Side-chain requirements for a nanobody against a DUF7673 domain-containing protein

The site on this DUF7673 domain-containing protein poses a mixed chemical problem. Its largely helical surface places hydrophobic side chains beside lysines, histidines and acidic residues, so a binder must cover nonpolar patches while accommodating charges of both signs.

Target sequence: MITLKASANDIERALHELHELASSGTGSDARHAGNFLLALWDGELNPLNVSEFQYLDPNHMRQALQLFTFLMTTGTSLKKFMSADAIDQVADNLSRLNCQSYTGWDYGNGSSETIVRPAAQTLP

Starting nanobody (VHH) sequence: QLQLVESGGGLVQPGGSLRLSCAASGFTFSDHIMAWVRQPHGKGLEYIATISYNGDYKWYSDSVKGRFTISRDNAKNTLYLQMNSLKPEDTAMYYCAKTLFFYSGDGDIEYKGQGTQVTVSS

Predicted structure:
Amino acid sequence: MITLKASANDIERALHELHELASSGTGSDARHAGNFLLALWDGELNPLNVSEFQYLDPNHMRQALQLFTFLMTTGTSLKKFMSADAIDQVADNLSRLNCQSYTGWDYGNGSSETIVRPAAQTLP
Amino acid sequence: QLQLVESGGGLVQPGGSLRLSCAASGFTFSDHIMAWVRQPHGKGLEYIATISYNGDYKWYSDSVKGRFTISRDNAKNTLYLQMNSLKPEDTAMYYCAKTLFFYSGDGDIEYKGQGTQVTVSS
Repeated sequence: MITLKASANDIERALHELHELASSGTGSDARHAGNFLLALWDGELNPLNVSEFQYLDPNHMRQALQLFTFLMTTGTSLKKFMSADAIDQVADNLSRLNCQSYTGWDYGNGSSETIVRPAAQTLP
Repeated sequence: QLQLVESGGGLVQPGGSLRLSCAASGFTFSDHIMAWVRQPHGKGLEYIATISYNGDYKWYSDSVKGRFTISRDNAKNTLYLQMNSLKPEDTAMYYCAKTLFFYSGDGDIEYKGQGTQVTVSS
């Protein structure tokens, strides 16, 4: 079980590494980390889809749970530890990731194209 | 245009006090974590104090803990540093910094002002 009284260093590491992934990473883990941080920042505007979030890679998931546990048990907000510009960087990257799409069905000459997920996940 | 303008530095004797101010403009001050960093002549930057967007959380380096107090007035868009029991080793250029994170790191500074010199000597 992740301790509820993680050190300032543990929370600092979790915050920086999740932010680095979310603000400059690619693929599904970057989207998962980005959605997580946005939900912590303003969950009314950015609700977290737990069905997708559960596929965040195990190392970043451990950090996310540390950060979440700290914020929930101390009653503090992510806004105490991140500036608005930091979360804007996350939102900007997420917008870029969401604009990456794959071609769907094409009628042309009867051919078809496979839609694949943009990043590796634990599910096929 | 984003600006951070420090003031309040000067020459002071050991044991004295100074209060630094930083006037912020060009961004929503109350949405951002702020810090004071200092640079002794010929040396690197040192984070000395950080404050959360509303002032509820404050961090101090071991070198200033107990002697310096960071504060902010969001209605006036102003950051403060009260420096007491000043020592010669506190001599440095002091900068107001707009940072991405509460916990310090050199890459976290978005903007740093021009600085105000503090000199502690007898």

All structures and binding effects described here were predicted by computation, not measured. Numbering is sequential along each chain and follows no antibody scheme.

In the starting model, all three complementarity-determining regions (CDRs) met the target. CDR1 lay against target residues Phe81 to Asp85, CDR2 gathered around target Lys80, and CDR3 formed backbone hydrogen bonds with target Phe81 and Ser83 while reaching the helix bearing Glu12 and His16. Every mutation was in the binder, and each variant was made from, and compared with, the best design so far.

(1) As a result of Tyr103→Trp, predicted affinity increased. This CDR3 tyrosine had rested against target Ala8, Glu12 and Phe81. Tryptophan gave up Ala8, kept the others and reached target Ile11 and Leu15, suggesting that its larger ring covered the hydrophobic face of the helix more effectively. The mutation was carried forward.

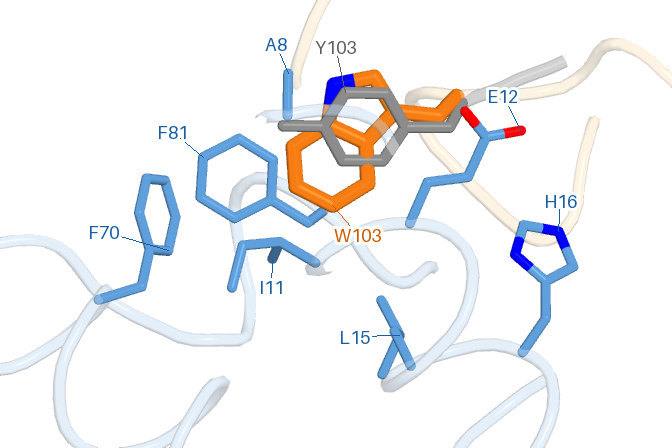
Tyr103→Trp, with the old side chain in gray, the new one in orange and target residues, including Ile11, Glu12, Leu15 and Phe81, in blue. The close-ups each come from a single predicted structure, whose polar contacts are dashed; the text follows the consensus of the predictions, so the two can differ.

(2) In the Ser52→Gln + Glu110→Asn mutant, modelled target binding was greatly diminished. Ser52 in CDR2 had touched target Lys80, and Glu110 in CDR3 had lain near the like-charged target Asp85. The variant could not be placed reliably on the target, so any relief of repulsion could not be assessed, nor the two effects separated. Neither mutation was kept.

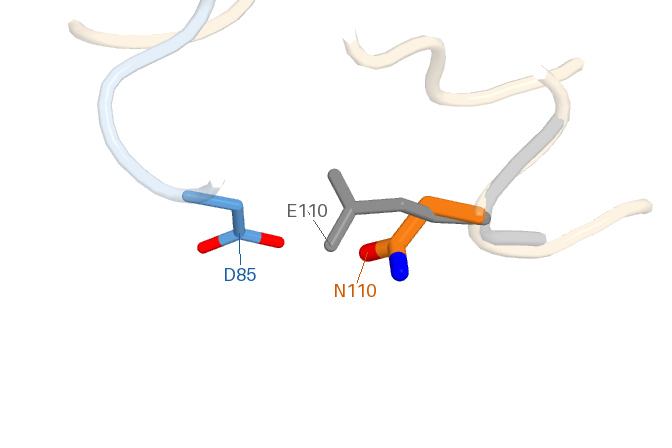
Glu110→Asn, shown with target Asp85.

(3) Carrying Asp56→Glu + Phe101→Trp, the nanobody was predicted to bind far more weakly than the best design so far. Asp56 in CDR2 had formed a salt bridge with target Lys80, while Phe101 in CDR3 had nestled among target Leu15, His16, His19 and Met82. No dependable complex emerged. Both mutations added bulk, making crowding plausible, but neither could be singled out, and both were dropped.

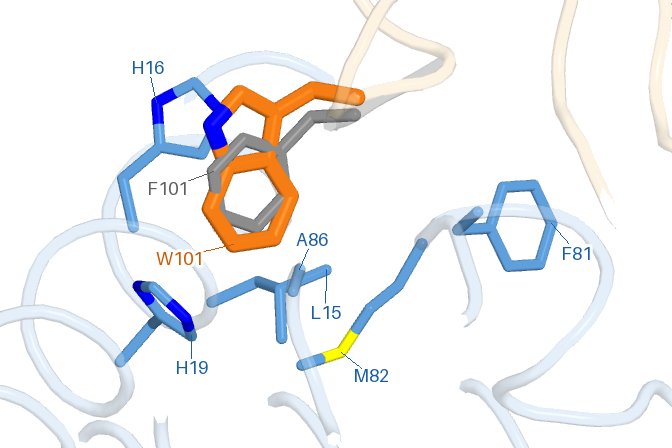
Phe101→Trp, shown with target Leu15, His16, His19 and Met82.

(4) Our model suggested that Asp56→Lys severely hindered recognition of the target. The mutation replaced the acidic partner of target Lys80 with another positive charge. The binding geometry became uncertain, so repulsion in place of the salt bridge remained an inference. Asp56 was retained.

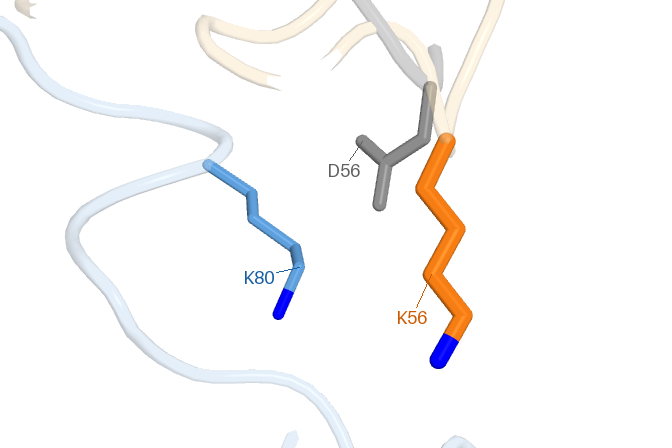
Asp56→Lys, shown with target Lys80.

(5) As a result of Trp103→Leu, computed affinity decreased. Tryptophan had spanned target Ile11, Glu12, Leu15 and Phe81, whereas leucine reached only Glu12. Although still hydrophobic, the smaller side chain left the nonpolar residues uncovered, which may have mattered in this particular background. Trp103 stayed.

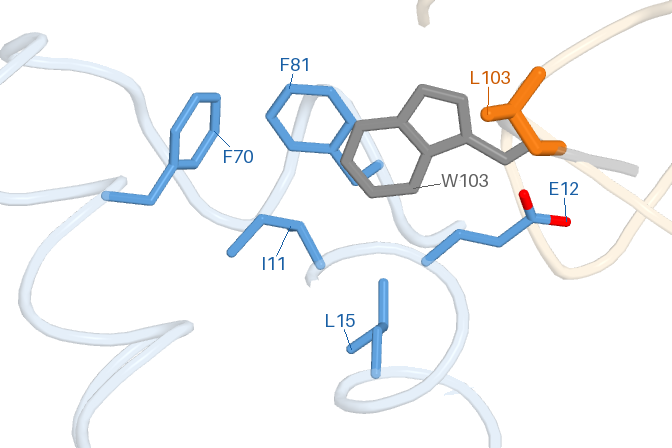
Trp103→Leu, shown with target Ile11, Glu12, Leu15 and Phe81.

(6) For the Ile33→His + Gly105→Arg mutant, predicted binding was sharply diminished. Ile33 in CDR1 had lain against target Phe81 and Met82, with a backbone hydrogen bond to Ser83, while Gly105 in CDR3 had made no lasting contact. Modelling gave no trustworthy arrangement for the variant. A polar ring may have suited the hydrophobic surroundings of position 33 poorly, but this pair alone could not establish that. The variant was set aside.

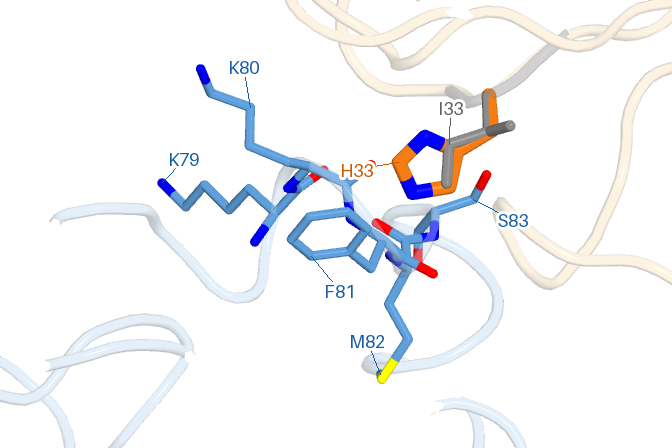
Ile33→His, with the variant laid onto the earlier design's pose, shown with target Phe81, Met82 and Ser83.

(7) Carrying Asn54→Asp, the nanobody was expected to bind more strongly than the best design so far. The CDR2 asparagine had only grazed target Lys80. Aspartate settled against that lysine and formed a salt bridge, joining binder Asp56. Because asparagine and aspartate are nearly the same size, the gain probably came from the added negative charge. The mutation was carried forward.

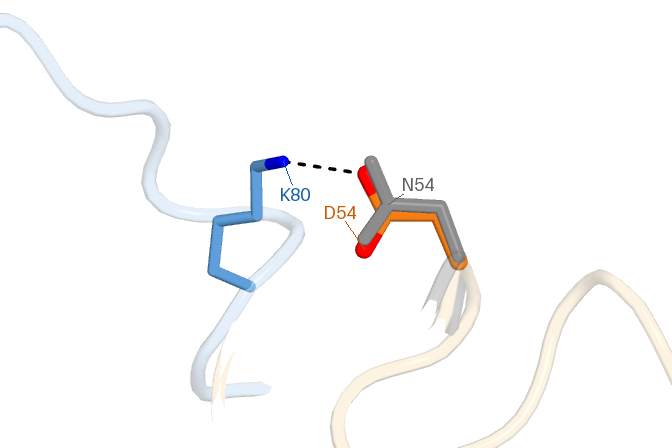
Asn54→Asp, shown with target Lys80.

(8) The model indicated that Lys98→Leu hindered recognition of the target. Lys98, at the base of CDR3, had formed a salt bridge with target Asp85, and leucine made no persistent contact in its place. Losing this charge pair was the likely cost, particularly with binder Glu110 also near Asp85. Lys98 was retained.

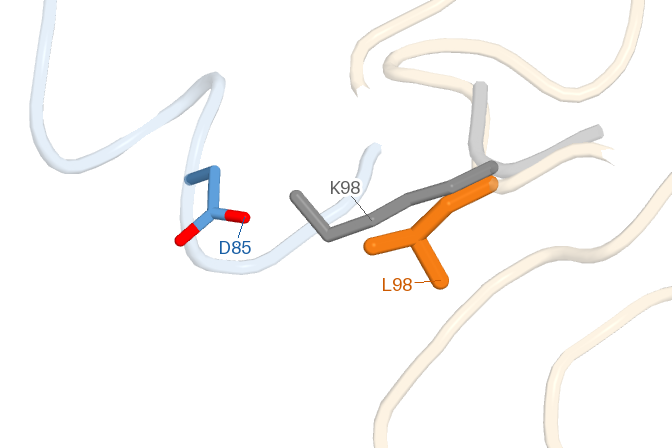
Lys98→Leu, shown with target Asp85.

(9) After Asp56→Thr, predicted affinity held about level. The salt bridge to target Lys80 gave way to a hydrogen bond. A neutral polar partner thus appeared sufficient where a positive one had not been tolerated, perhaps because binder Asp54 now supplied a countercharge to the lysine. With no clear advantage for threonine, Asp56 stayed.

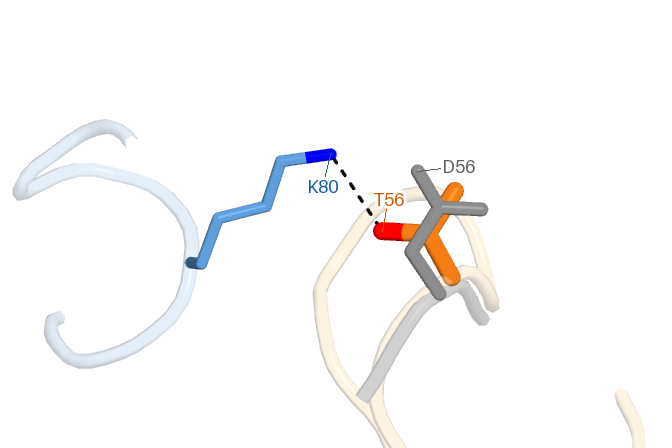
Asp56→Thr, shown with target Lys80.

(10) In the Phe101→Glu mutant, computed target binding was greatly diminished. Phenylalanine had occupied the space between target Leu15, His16, His19 and Met82, and with glutamate no reliable binding mode was found. Removing the ring and introducing a carboxylate, which is costly to strip of water, probably disrupted a central hydrophobic contact. Phe101 was retained.

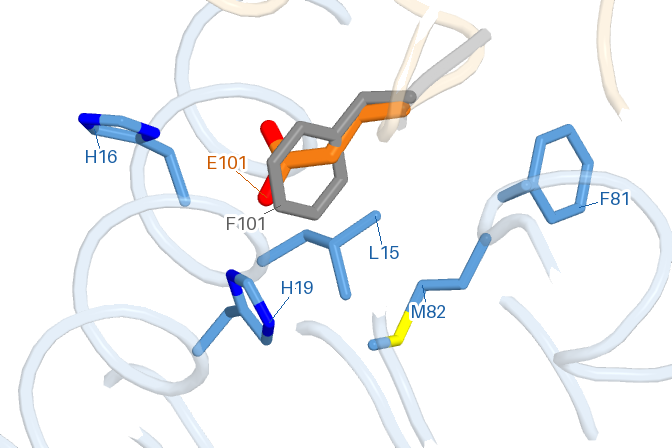
Phe101→Glu, shown with target Leu15, His16, His19 and Met82.

(11) Carrying Trp103→Leu, now alongside Asp54, the nanobody was predicted to bind about as well as the best design so far. Leucine again kept target Glu12 and lost Ile11, Leu15 and Phe81, but this time binder Asp31 gained a contact with target Ala84. That contact or the added salt bridge may have cushioned the loss, although the contacts did not clearly explain the difference from variant 5. Trp103 stayed.

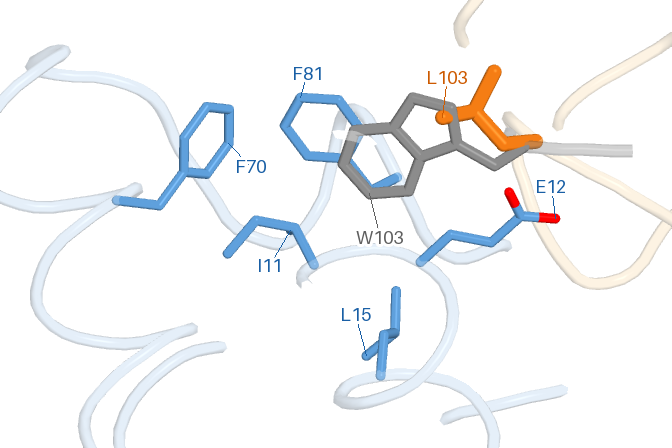
Trp103→Leu, shown with target Ile11, Glu12, Leu15, Phe70 and Phe81.

(12) Our model suggested that Tyr57→Trp + Gly105→Arg enhanced recognition of the target. In CDR2, tryptophan preserved the tyrosine's contacts with target Lys80 and Phe81 and extended to Phe70. In CDR3, arginine formed a salt bridge with target Glu12 and leaned on His16, where glycine had offered no stable contact. Binder Ile33 also gained packing against target Ser83, while binder His32 lost its hydrogen bond to target Asp85. Broader aromatic coverage, the new charge pair or both could have accounted for the gain, and both mutations were carried forward. The tolerance of Arg105 here also pointed to His33 as the likelier problem in variant 6.

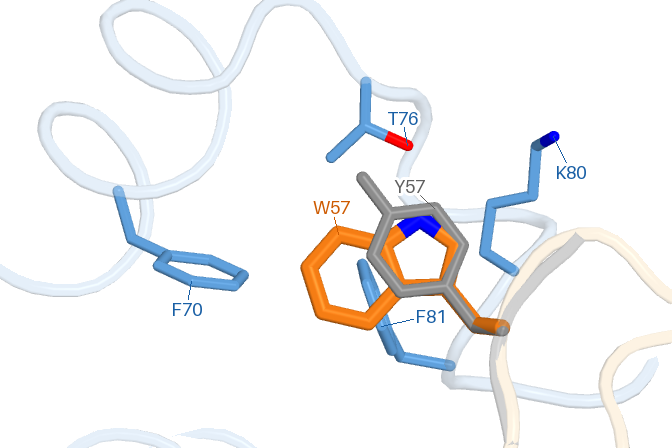
Tyr57→Trp, with the old binder laid onto the new pose, shown with target Phe70, Thr76, Lys80 and Phe81.

(13) As a result of Ser52→Gln, modelled affinity fell steeply. Glutamine touched target Lys80 as serine had, but binder Tyr53 and Asp54 no longer packed against that lysine, and binder Ile33 lost target Ser83. The longer side chain seemed to displace its neighbors, an effect that could also have operated in variant 2. Ser52 was retained.

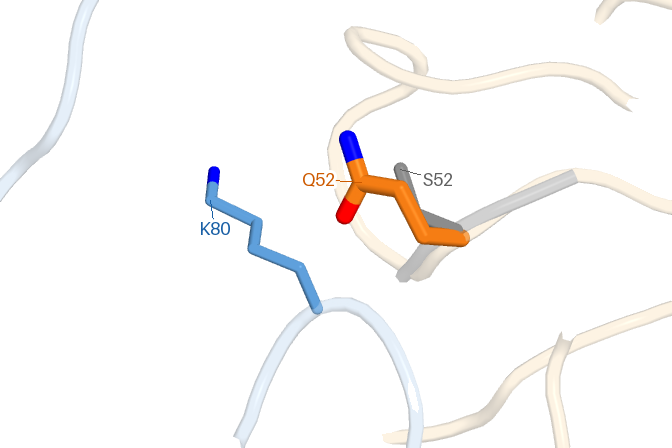
Ser52→Gln, with the old binder laid onto the new pose, shown with target Lys80.

(14) For the Phe102→Trp + Asp108→Leu mutant, predicted binding was greatly diminished. Within CDR3, position 102 kept its backbone hydrogen bond and packing with target Phe81, while position 108 exchanged a hydrogen bond to target His16 for nonpolar contact. Binder Asp31 and His32 gained contacts with target Ala84 and Ser83, but binder Ile33, Asp54 and Trp57 lost packing against target Ser83, Lys80 and Phe70, respectively. This suggested a shift in how the nanobody sat, which either mutation could have caused. Neither was kept.

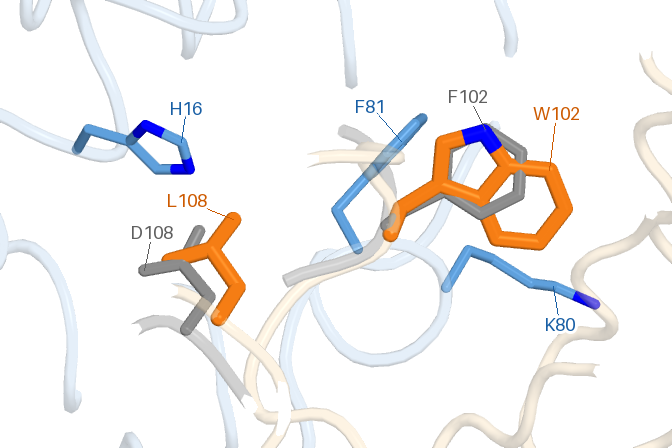
Phe102→Trp + Asp108→Leu, shown with target His16, Lys80 and Phe81.

(15) Carrying Ser52→Asn, the nanobody was expected to bind more weakly than the best design so far. Position 52 still met target Lys80, but packing against that lysine passed from binder Asp54 to Asp56. The penalty was smaller than with the longer glutamine, consistent with limited room at this position. Ser52 stayed.

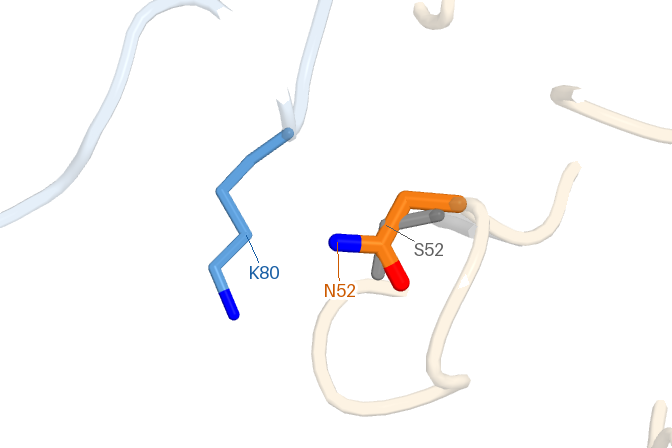
Ser52→Asn, shown with target Lys80.

(16) The model indicated that Phe101→Tyr + Arg105→Ser strongly hindered recognition of the target. Tyrosine kept target Leu15, His16 and His19 and added a hydrogen bond to His19, but lost Met82. Serine forfeited the arginine's salt bridge with target Glu12 and its contact with His16. Binder Asp108 also lost its hydrogen bond to target His16, and binder Ile33 its contact with target Ser83. The new hydrogen bond apparently could not offset these losses, which could not be apportioned between the mutations. Both were dropped.

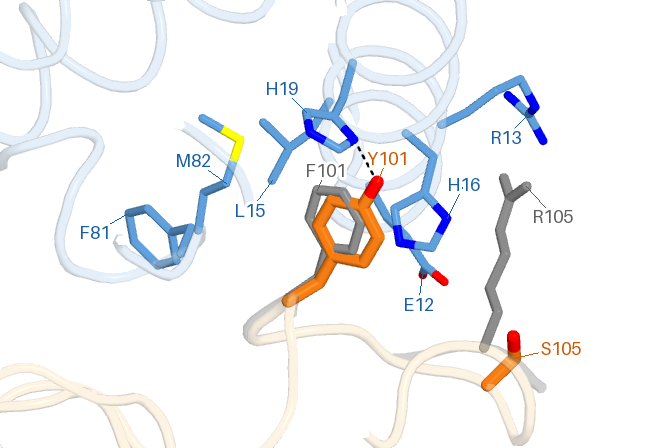
Phe101→Tyr + Arg105→Ser, shown with target Glu12, Leu15, His16, His19 and Met82.

(17) As a result of Ile33→Asn, computed affinity dropped sharply. Isoleucine had fitted against target Phe81, Met82 and Ser83. Asparagine instead formed a hydrogen bond to the backbone of target Lys80, and binder Trp103 lost contact with target Leu15. A polar group seemed a poor substitute for hydrophobic packing here, in keeping with the histidine-containing variant 6. Ile33 was retained.

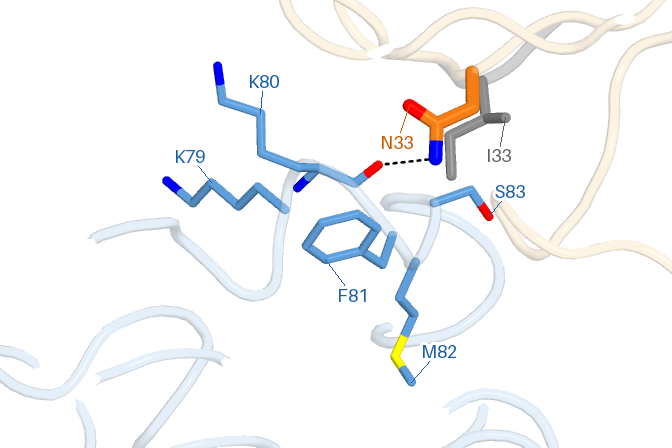
Ile33→Asn, shown with target Lys80, Phe81, Met82 and Ser83.

The best design overall was variant 12, which differed from the start by Asn54→Asp + Tyr57→Trp + Tyr103→Trp + Gly105→Arg. It was predicted to bind far better than the starting nanobody, and its interface was modelled with confidence.

Final sequence: QLQLVESGGGLVQPGGSLRLSCAASGFTFSDHIMAWVRQPHGKGLEYIATISYDGDWKWYSDSVKGRFTISRDNAKNTLYLQMNSLKPEDTAMYYCAKTLFFWSRDGDIEYKGQGTQVTVSS

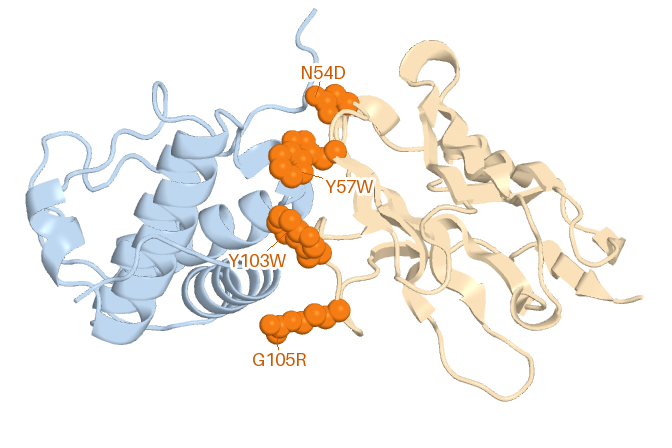
The whole final complex, with the target in pale blue, the binder in pale orange and the side chains that differ from the start as orange spheres.

Against this target, the predictions favored a hydrophobic center flanked by matched charges. The center comprised binder Ile33 against target Phe81 and Met82, and binder Phe101 among target Leu15, His16, His19 and Met82, with backbone hydrogen bonds from binder Leu100 and Phe102 to target Ser83 and Phe81. Tryptophans at binder positions 57 and 103 extended the coverage to target Phe70, Ile11 and Leu15, although Trp57 was never tested alone and the advantage of Trp103 over leucine depended on the background.

Around that center, the predictions favored a small serine at binder position 52, aspartate at 54 and aspartate or threonine at 56, all facing target Lys80, together with lysine at 98 opposite target Asp85. The best design also paired binder Arg105 with target Glu12 and binder Asp108 with target His16, on evidence from double mutants only. The changes to avoid, by these predictions, were polar or charged replacements at binder positions 33 and 101, added bulk at 52, a positive charge at 56 and removal of the positive charge at 98.